The site in question on isoleucine--tRNA ligase from Nitrolancea hollandica mixes exposed aliphatic side chains with acids and bases, mostly on loops and helices. A binder has to cover the greasy groups without stranding their charged neighbors away from water. The binder here is a 116-residue nanobody, and the target sequence may be just one domain of the enzyme.

Target: MLVEIKSRPGYSVAEDRDFIVALDLTITPELHLEGLARDFVRGVQDARKNAGLKIEDTITTVYQVTGEAAEAIERFSEYIKAETLSVDLRPGTPGDGMHVEQVKVGKYPVAIGIQVTGKPKETD

Starting nanobody: QVQLQESGGGLVQAGGSLRLSCAASGNISIFNLLGWYRQAPGKEREFVAGIVGERLYYADSVKGRFTISRDNAKNTVYLQMNSLKPEDTAVYYCAAFRLSVARWYWGQGTQVTVSS

A model of the two together, with the target as the first chain:
Amino acid sequence: MLVEIKSRPGYSVAEDRDFIVALDLTITPELHLEGLARDFVRGVQDARKNAGLKIEDTITTVYQVTGEAAEAIERFSEYIKAETLSVDLRPGTPGDGMHVEQVKVGKYPVAIGIQVTGKPKETD
Amino acid sequence: QVQLQESGGGLVQAGGSLRLSCAASGNISIFNLLGWYRQAPGKEREFVAGIVGERLYYADSVKGRFTISRDNAKNTVYLQMNSLKPEDTAVYYCAAFRLSVARWYWGQGTQVTVSS
């Protein structure tokens, strides 16, 4: 993972420590939220394994959390869906018939529920 | 429509090796799962190996003998098969899944026959 640093005319990142301090701080909060999203992906992947799902199974993923962990999941939803094969990713209380776990996202406990959405179909 | 075409199958003696290739007609980075399945006569198609994101997965029956890899620049997925056994005899299918449209794409298969 690379931090992108904007340079000014006549300067480069390697030439001045004070230039590095002038980084756009909006990147730092985004990187933190991305870290939380990666933790959530790991949690969902562990839940898939614990539930005995096949690698190719697609799922619905329901999560119950508030605050910055919820923000991270919402902001990085496309990444999370792609990495976990979630066709649906939504907030809510995990329901009956789901495999339910608590996972750790950063320092936050997050309740998740996952459920297989159906068997893959062959397509030409 | 993306098309997948397998190559590299054939007849090989037990203990031998083969490398399967799966060439895609388009960019393979759009796929959420890239993998190999196989079907022996009279049996259901079974998972062999797959790539989901940065994670690699293998069926227990092939762990330590088969290696899946990809070359994004060539839009190609590979299956290196070592220490082949007669029970590996099957038609091997390249498969891809695209989450955004909930669609699977399959090759036509390549025959691998392992003789004793």

Numbering runs sequentially along each chain, not by an antibody scheme. All structures and outcomes below come from computed models of the interface, not from measurements.

At the start, the nanobody's L33, Y37, F47 and Y57 gather around target I55 and E56, while its CDR3 residue L99 lies against target K81, S86 and V87. Nanobody W104 and W106 meet the target's P120 to E122 stretch, and framework R45 forms a salt bridge with target E122. Substitutions are always in the nanobody, and each variant is compared with the reference, meaning the best design so far, initially this one.

G53D/Y57I/L99T/R103Y ranks lower than the reference. The model cannot place this variant reliably, so only the old contacts are known: G53 grazes target E83, Y57 covers target I55, L99 sits by target V87, and R103 touches target T123. An aspartate near E83 or a smaller, more polar residue at 99 could each be costly, but the four substitutions cannot be separated.

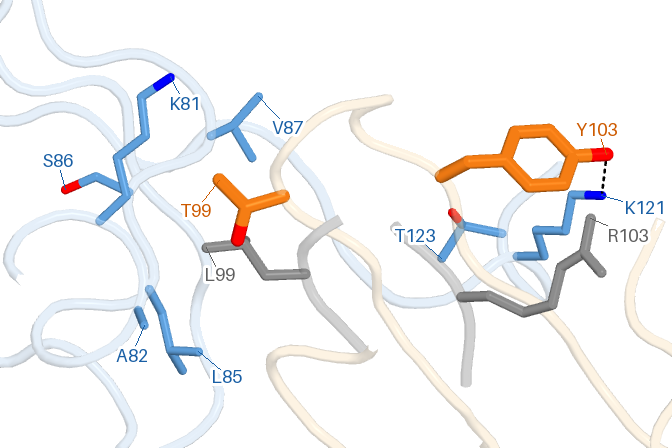
L99T and R103Y near target K81, V87 and T123, with old side chains gray, new ones orange and target residues blue. In every panel, a dashed line is a polar contact in that particular model; only those that persist from model to model count as bonds in the text.

With N32I/L33F/F97Y/Y105K, computed binding goes down, again without a dependable pose. In the reference, L33 rests against target E56 and F97 against target T58, while N32 and Y105 make only glancing contacts. Enlarging both 33 and 97 might crowd the interface, though no single substitution can be blamed.

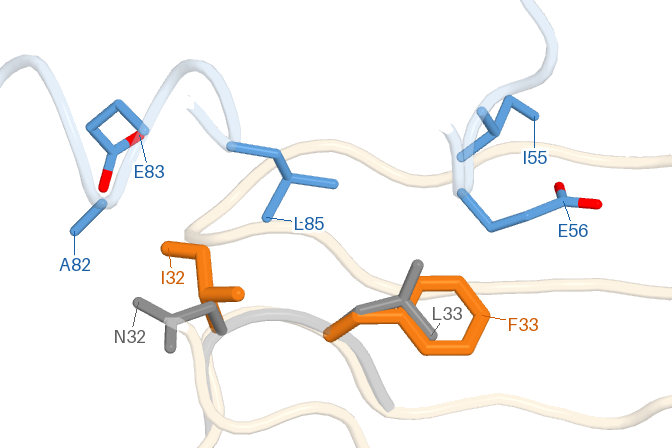
L33F and N32I, laid onto the earlier design's pose, with target I55, E56, A82 and L85.

A102Q improves the modelled interface greatly and becomes the reference. The CDR3 alanine has no consistent contact, whereas glutamine reaches target V87. Its methylene groups probably cover part of the valine while its amide can stay in water, extending the patch that nanobody L99 already occupies.

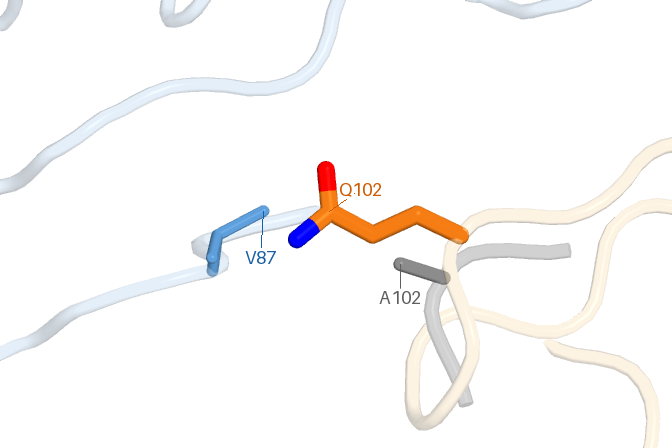
A102Q with target V87.

R55L, in CDR2, is computed to be unfavorable. The arginine lies against target Q45, close to the like charge of target R42. Leucine removes that potential repulsion and keeps the Q45 contact, so the contacts do not explain the loss.

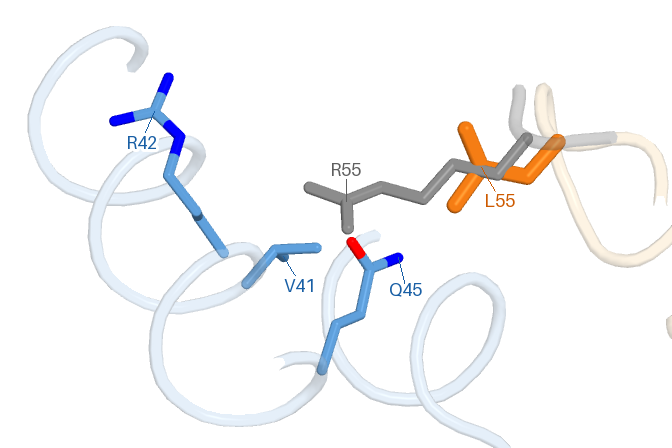
R55L with target V41, R42 and Q45.

The L33Y/V52T/Q102L/R103T variant is far less likely to bind, by the model, and has no trustworthy pose. It alters L33's contacts with target I55 and E56, V52's with target L85 and Q102's with target V87, and removes a salt bridge from R103 to target D124. New hydroxyls beside hydrocarbon and the lost ion pair are both plausible costs.

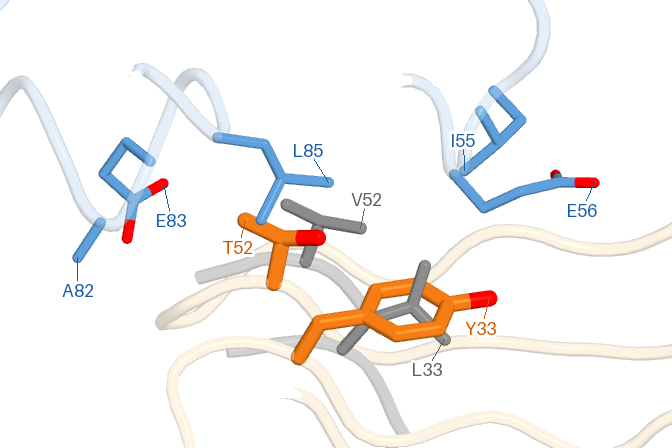
V52T and L33Y with target I55, E56, E83 and L85.

L33F on its own ranks lower. Leucine at this CDR1 position fits against target I55 and E56, but the phenyl ring only brushes I55. Nanobody V52 gains target E83 and L99 loses target S86, which suggests that in this background the ring shifts the interface without seating itself.

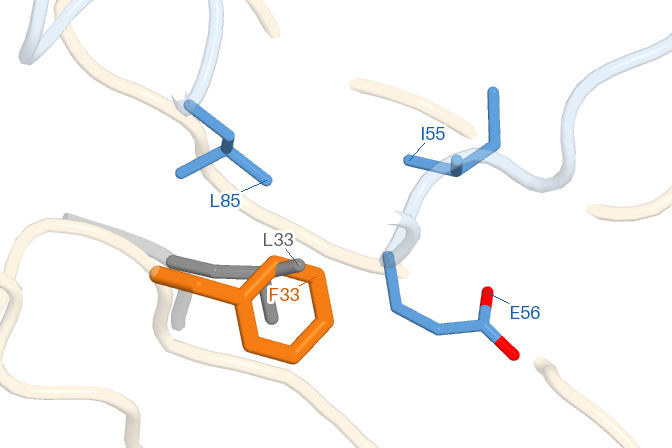
L33F with target I55, E56 and L85.

Computed binding falls sharply with L99Q. The leucine nestles among target K81, L85, S86 and V87. Glutamine keeps the L85 contact and hydrogen bonds to the backbone of K81 and S86, but no longer covers V87. Those bonds probably just replace bonds to water, too little to pay for the lost hydrophobic burial.

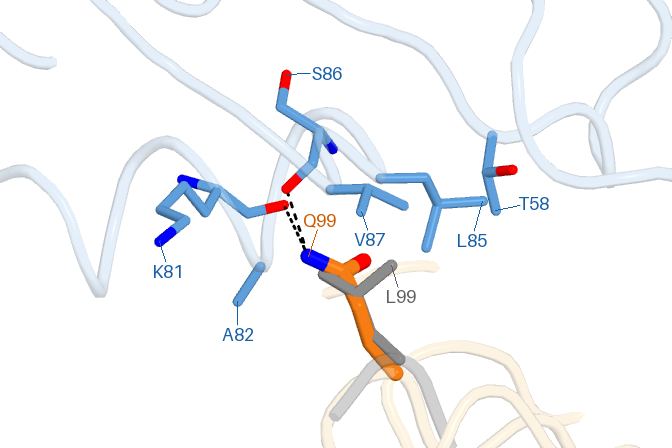
L99Q with target K81, L85, S86 and V87.

Y57D is computed to be favorable and is carried forward alongside A102Q. The CDR2 tyrosine touches target I55 and hydrogen bonds to target Q45, and aspartate keeps only the I55 contact. Nanobody R55 now supplies the bond to Q45, V52 reaches target I55, and R45 settles against target E122. The smaller side chain may let its neighbors close in, and its charge may suit the basic target helix nearby, although no salt bridge appears.

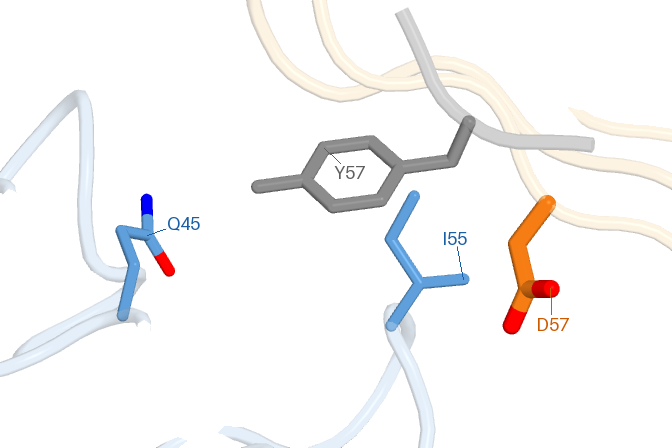
Y57D with target Q45 and I55.

In this new background, R55L leaves the ranking essentially unchanged, and the reference stands. Leucine keeps a contact with target I55 and sheds the proximity to target R48's positive charge, but gives up the hydrogen bond to target Q45. Elsewhere, nanobody L33 and L99 gain hydrophobic contacts while W106 loses its hold on target K121. The gains and losses seem to cancel.

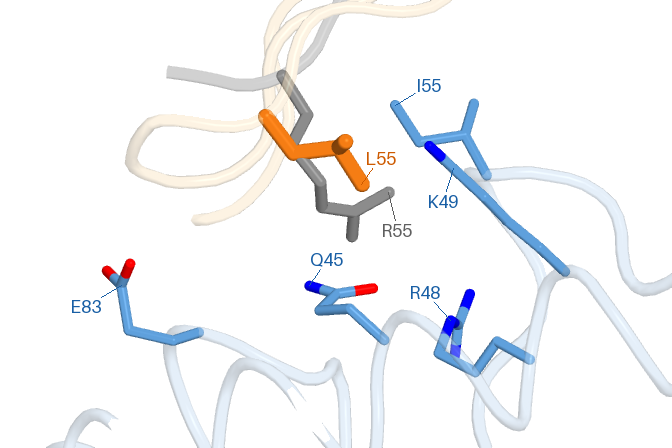
R55L with target Q45, R48, K49 and I55.

With D57T, the modelled interface deteriorates. Threonine still touches target I55, but nanobody R55 loses that residue and W106 loses its hydrogen bond to the backbone of target K121, despite some new contacts elsewhere. Since aspartate outranks both tyrosine and threonine, small size alone seems insufficient, and the negative charge may matter.

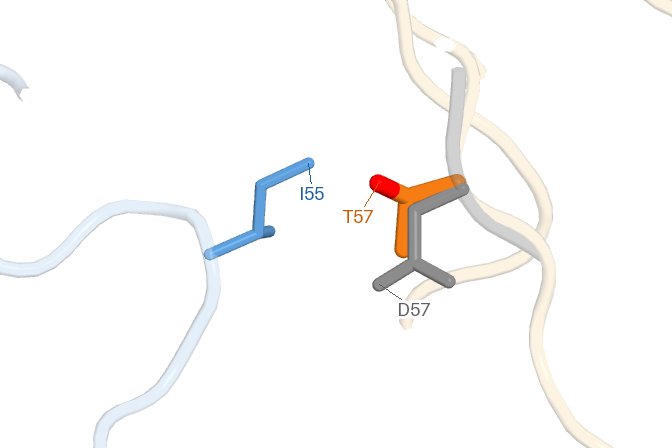
D57T with target I55, the old binder laid onto the new pose.

N32R ranks far lower, and the model finds no convincing placement for it. The CDR1 asparagine only skims target A82 and L85. A large guanidinium group may be hard to accommodate there, but without a pose that is a guess.

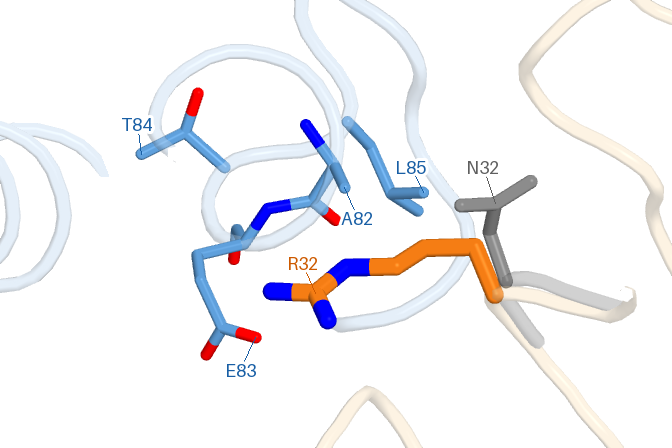
N32R, laid onto the earlier design's pose, with target A82, E83 and L85.

N32K/L33F/R55L/S100R raises computed binding, and all four substitutions enter the reference. K32 makes firmer contact with target A82, and F33 now spans target I55, E56 and L85. L55 lies against target Q45 without the hydrogen bond or the charge near target R48, while position 100 has no stable contact before or after. Nanobody F97 gains target V87 and W104 gains target K119, though L99 loses target S86.

Neither L33F nor R55L helped alone, so their value may depend on their surroundings. The ring's broader contact is a tempting explanation, but no substitution here can take the credit individually.

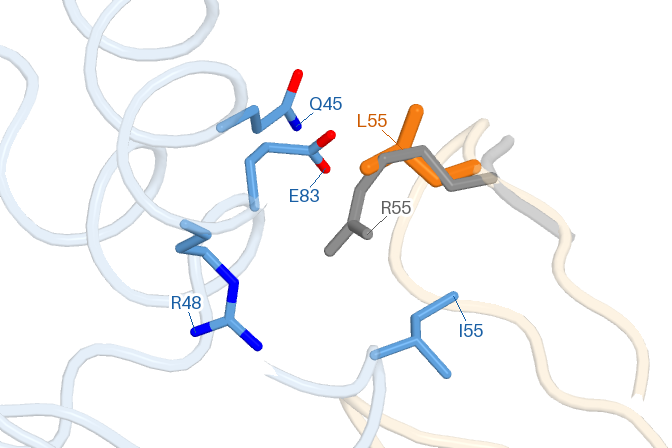
R55L with target Q45, R48 and I55.

K32L makes binding much less likely, by the model, and leaves the pose uncertain. The lysine it replaces rests against target A82. With both leucine and arginine faring badly here, neither hydrophobicity nor positive charge seems sufficient. Lysine's slender, flexible chain with a water-friendly tip may be what fits.

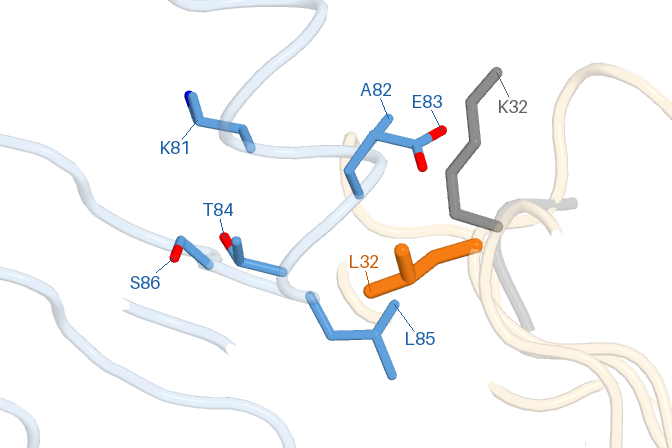
K32L, laid onto the earlier design's pose, with target K81, A82, E83 and L85.

F33N is computed to be strongly unfavorable, with no reliable pose. It takes away the ring that bridges target I55, E56 and L85. A short amide probably cannot cover those surfaces, and it would be costly to bury between two aliphatic side chains.

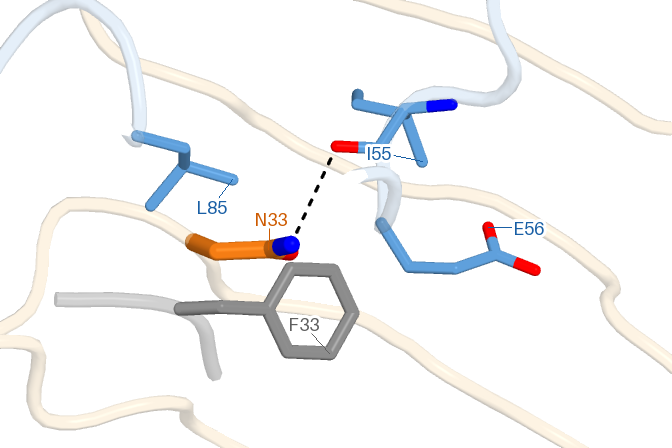
F33N with target I55, E56 and L85.

Y105F makes no real difference to computed binding and is not kept. The CDR3 tyrosine just grazes target T123, and phenylalanine has no persistent contact. The hydroxyl apparently contributes little at this edge of the interface.

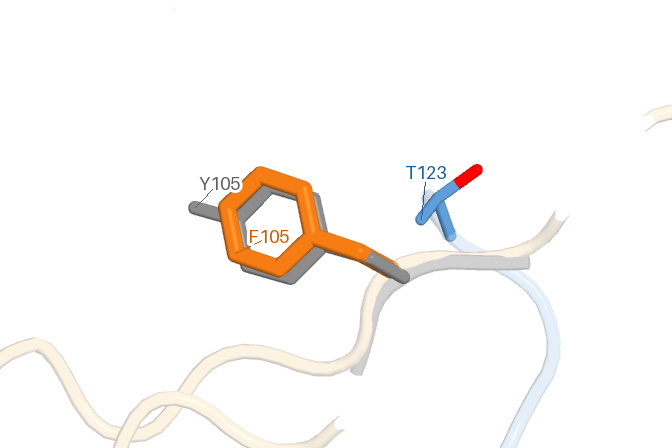
Y105F with target T123.

K32N/E54V/L56I/R103T ranks lower. N32 still touches target A82, nanobody positions 54 and 56 keep their marginal contacts with target E83 and I55 respectively, and 103 has no lasting contact either way. The visible losses are at unchanged residues: F33 lets go of target I55 and L85, and F97 of target V87. That would fit K32 helping to seat its neighbor's ring, but the other substitutions could equally be responsible.

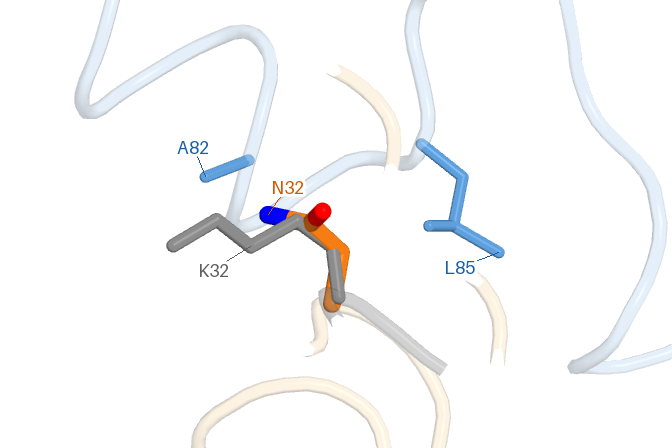
K32N with target A82 and L85.

The best design overall is therefore N32K/L33F/R55L/Y57D/S100R/A102Q. It ranks far higher than the start and has a confidently predicted interface, though whether it really binds is unknown.

Final nanobody: QVQLQESGGGLVQAGGSLRLSCAASGNISIFKFLGWYRQAPGKEREFVAGIVGELLDYADSVKGRFTISRDNAKNTVYLQMNSLKPEDTAVYYCAAFRLRVQRWYWGQGTQVTVSS

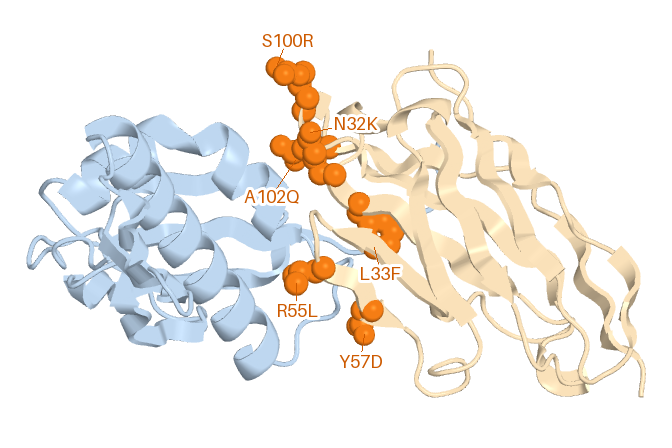
The whole final complex, with the target pale blue, the binder pale orange and the side chains that differ from the start as orange spheres.

What the predictions favor on this target is hydrocarbon cover over two patches. Target I55 and L85 take a hydrophobic residue at nanobody 33, with F47 and V52 also against I55. Leucine serves at 33 in the early designs, and phenylalanine is favored only in company with K32, L55 and R100. Target V87 takes leucine at 99, supported by F97 and by a side chain at 102 long enough to reach it, where glutamine gives the clearest gain from a single substitution.

Around those patches, the models prefer lysine at nanobody 32 beside target A82 and aspartate at 57 beside target I55. The choice between arginine and leucine at 55 depends on the background, and 105 tolerates either aromatic tried. Nanobody W104, W106 and the R45 salt bridge hold the target's K119 to E122 stretch in the final model, although they were never varied.

The predictions argue against polar amides at nanobody 33 or 99, even when one gains hydrogen bonds, and against arginine or leucine at 32. They also advise against assuming that a substitution will behave the same once other parts of the interface have changed.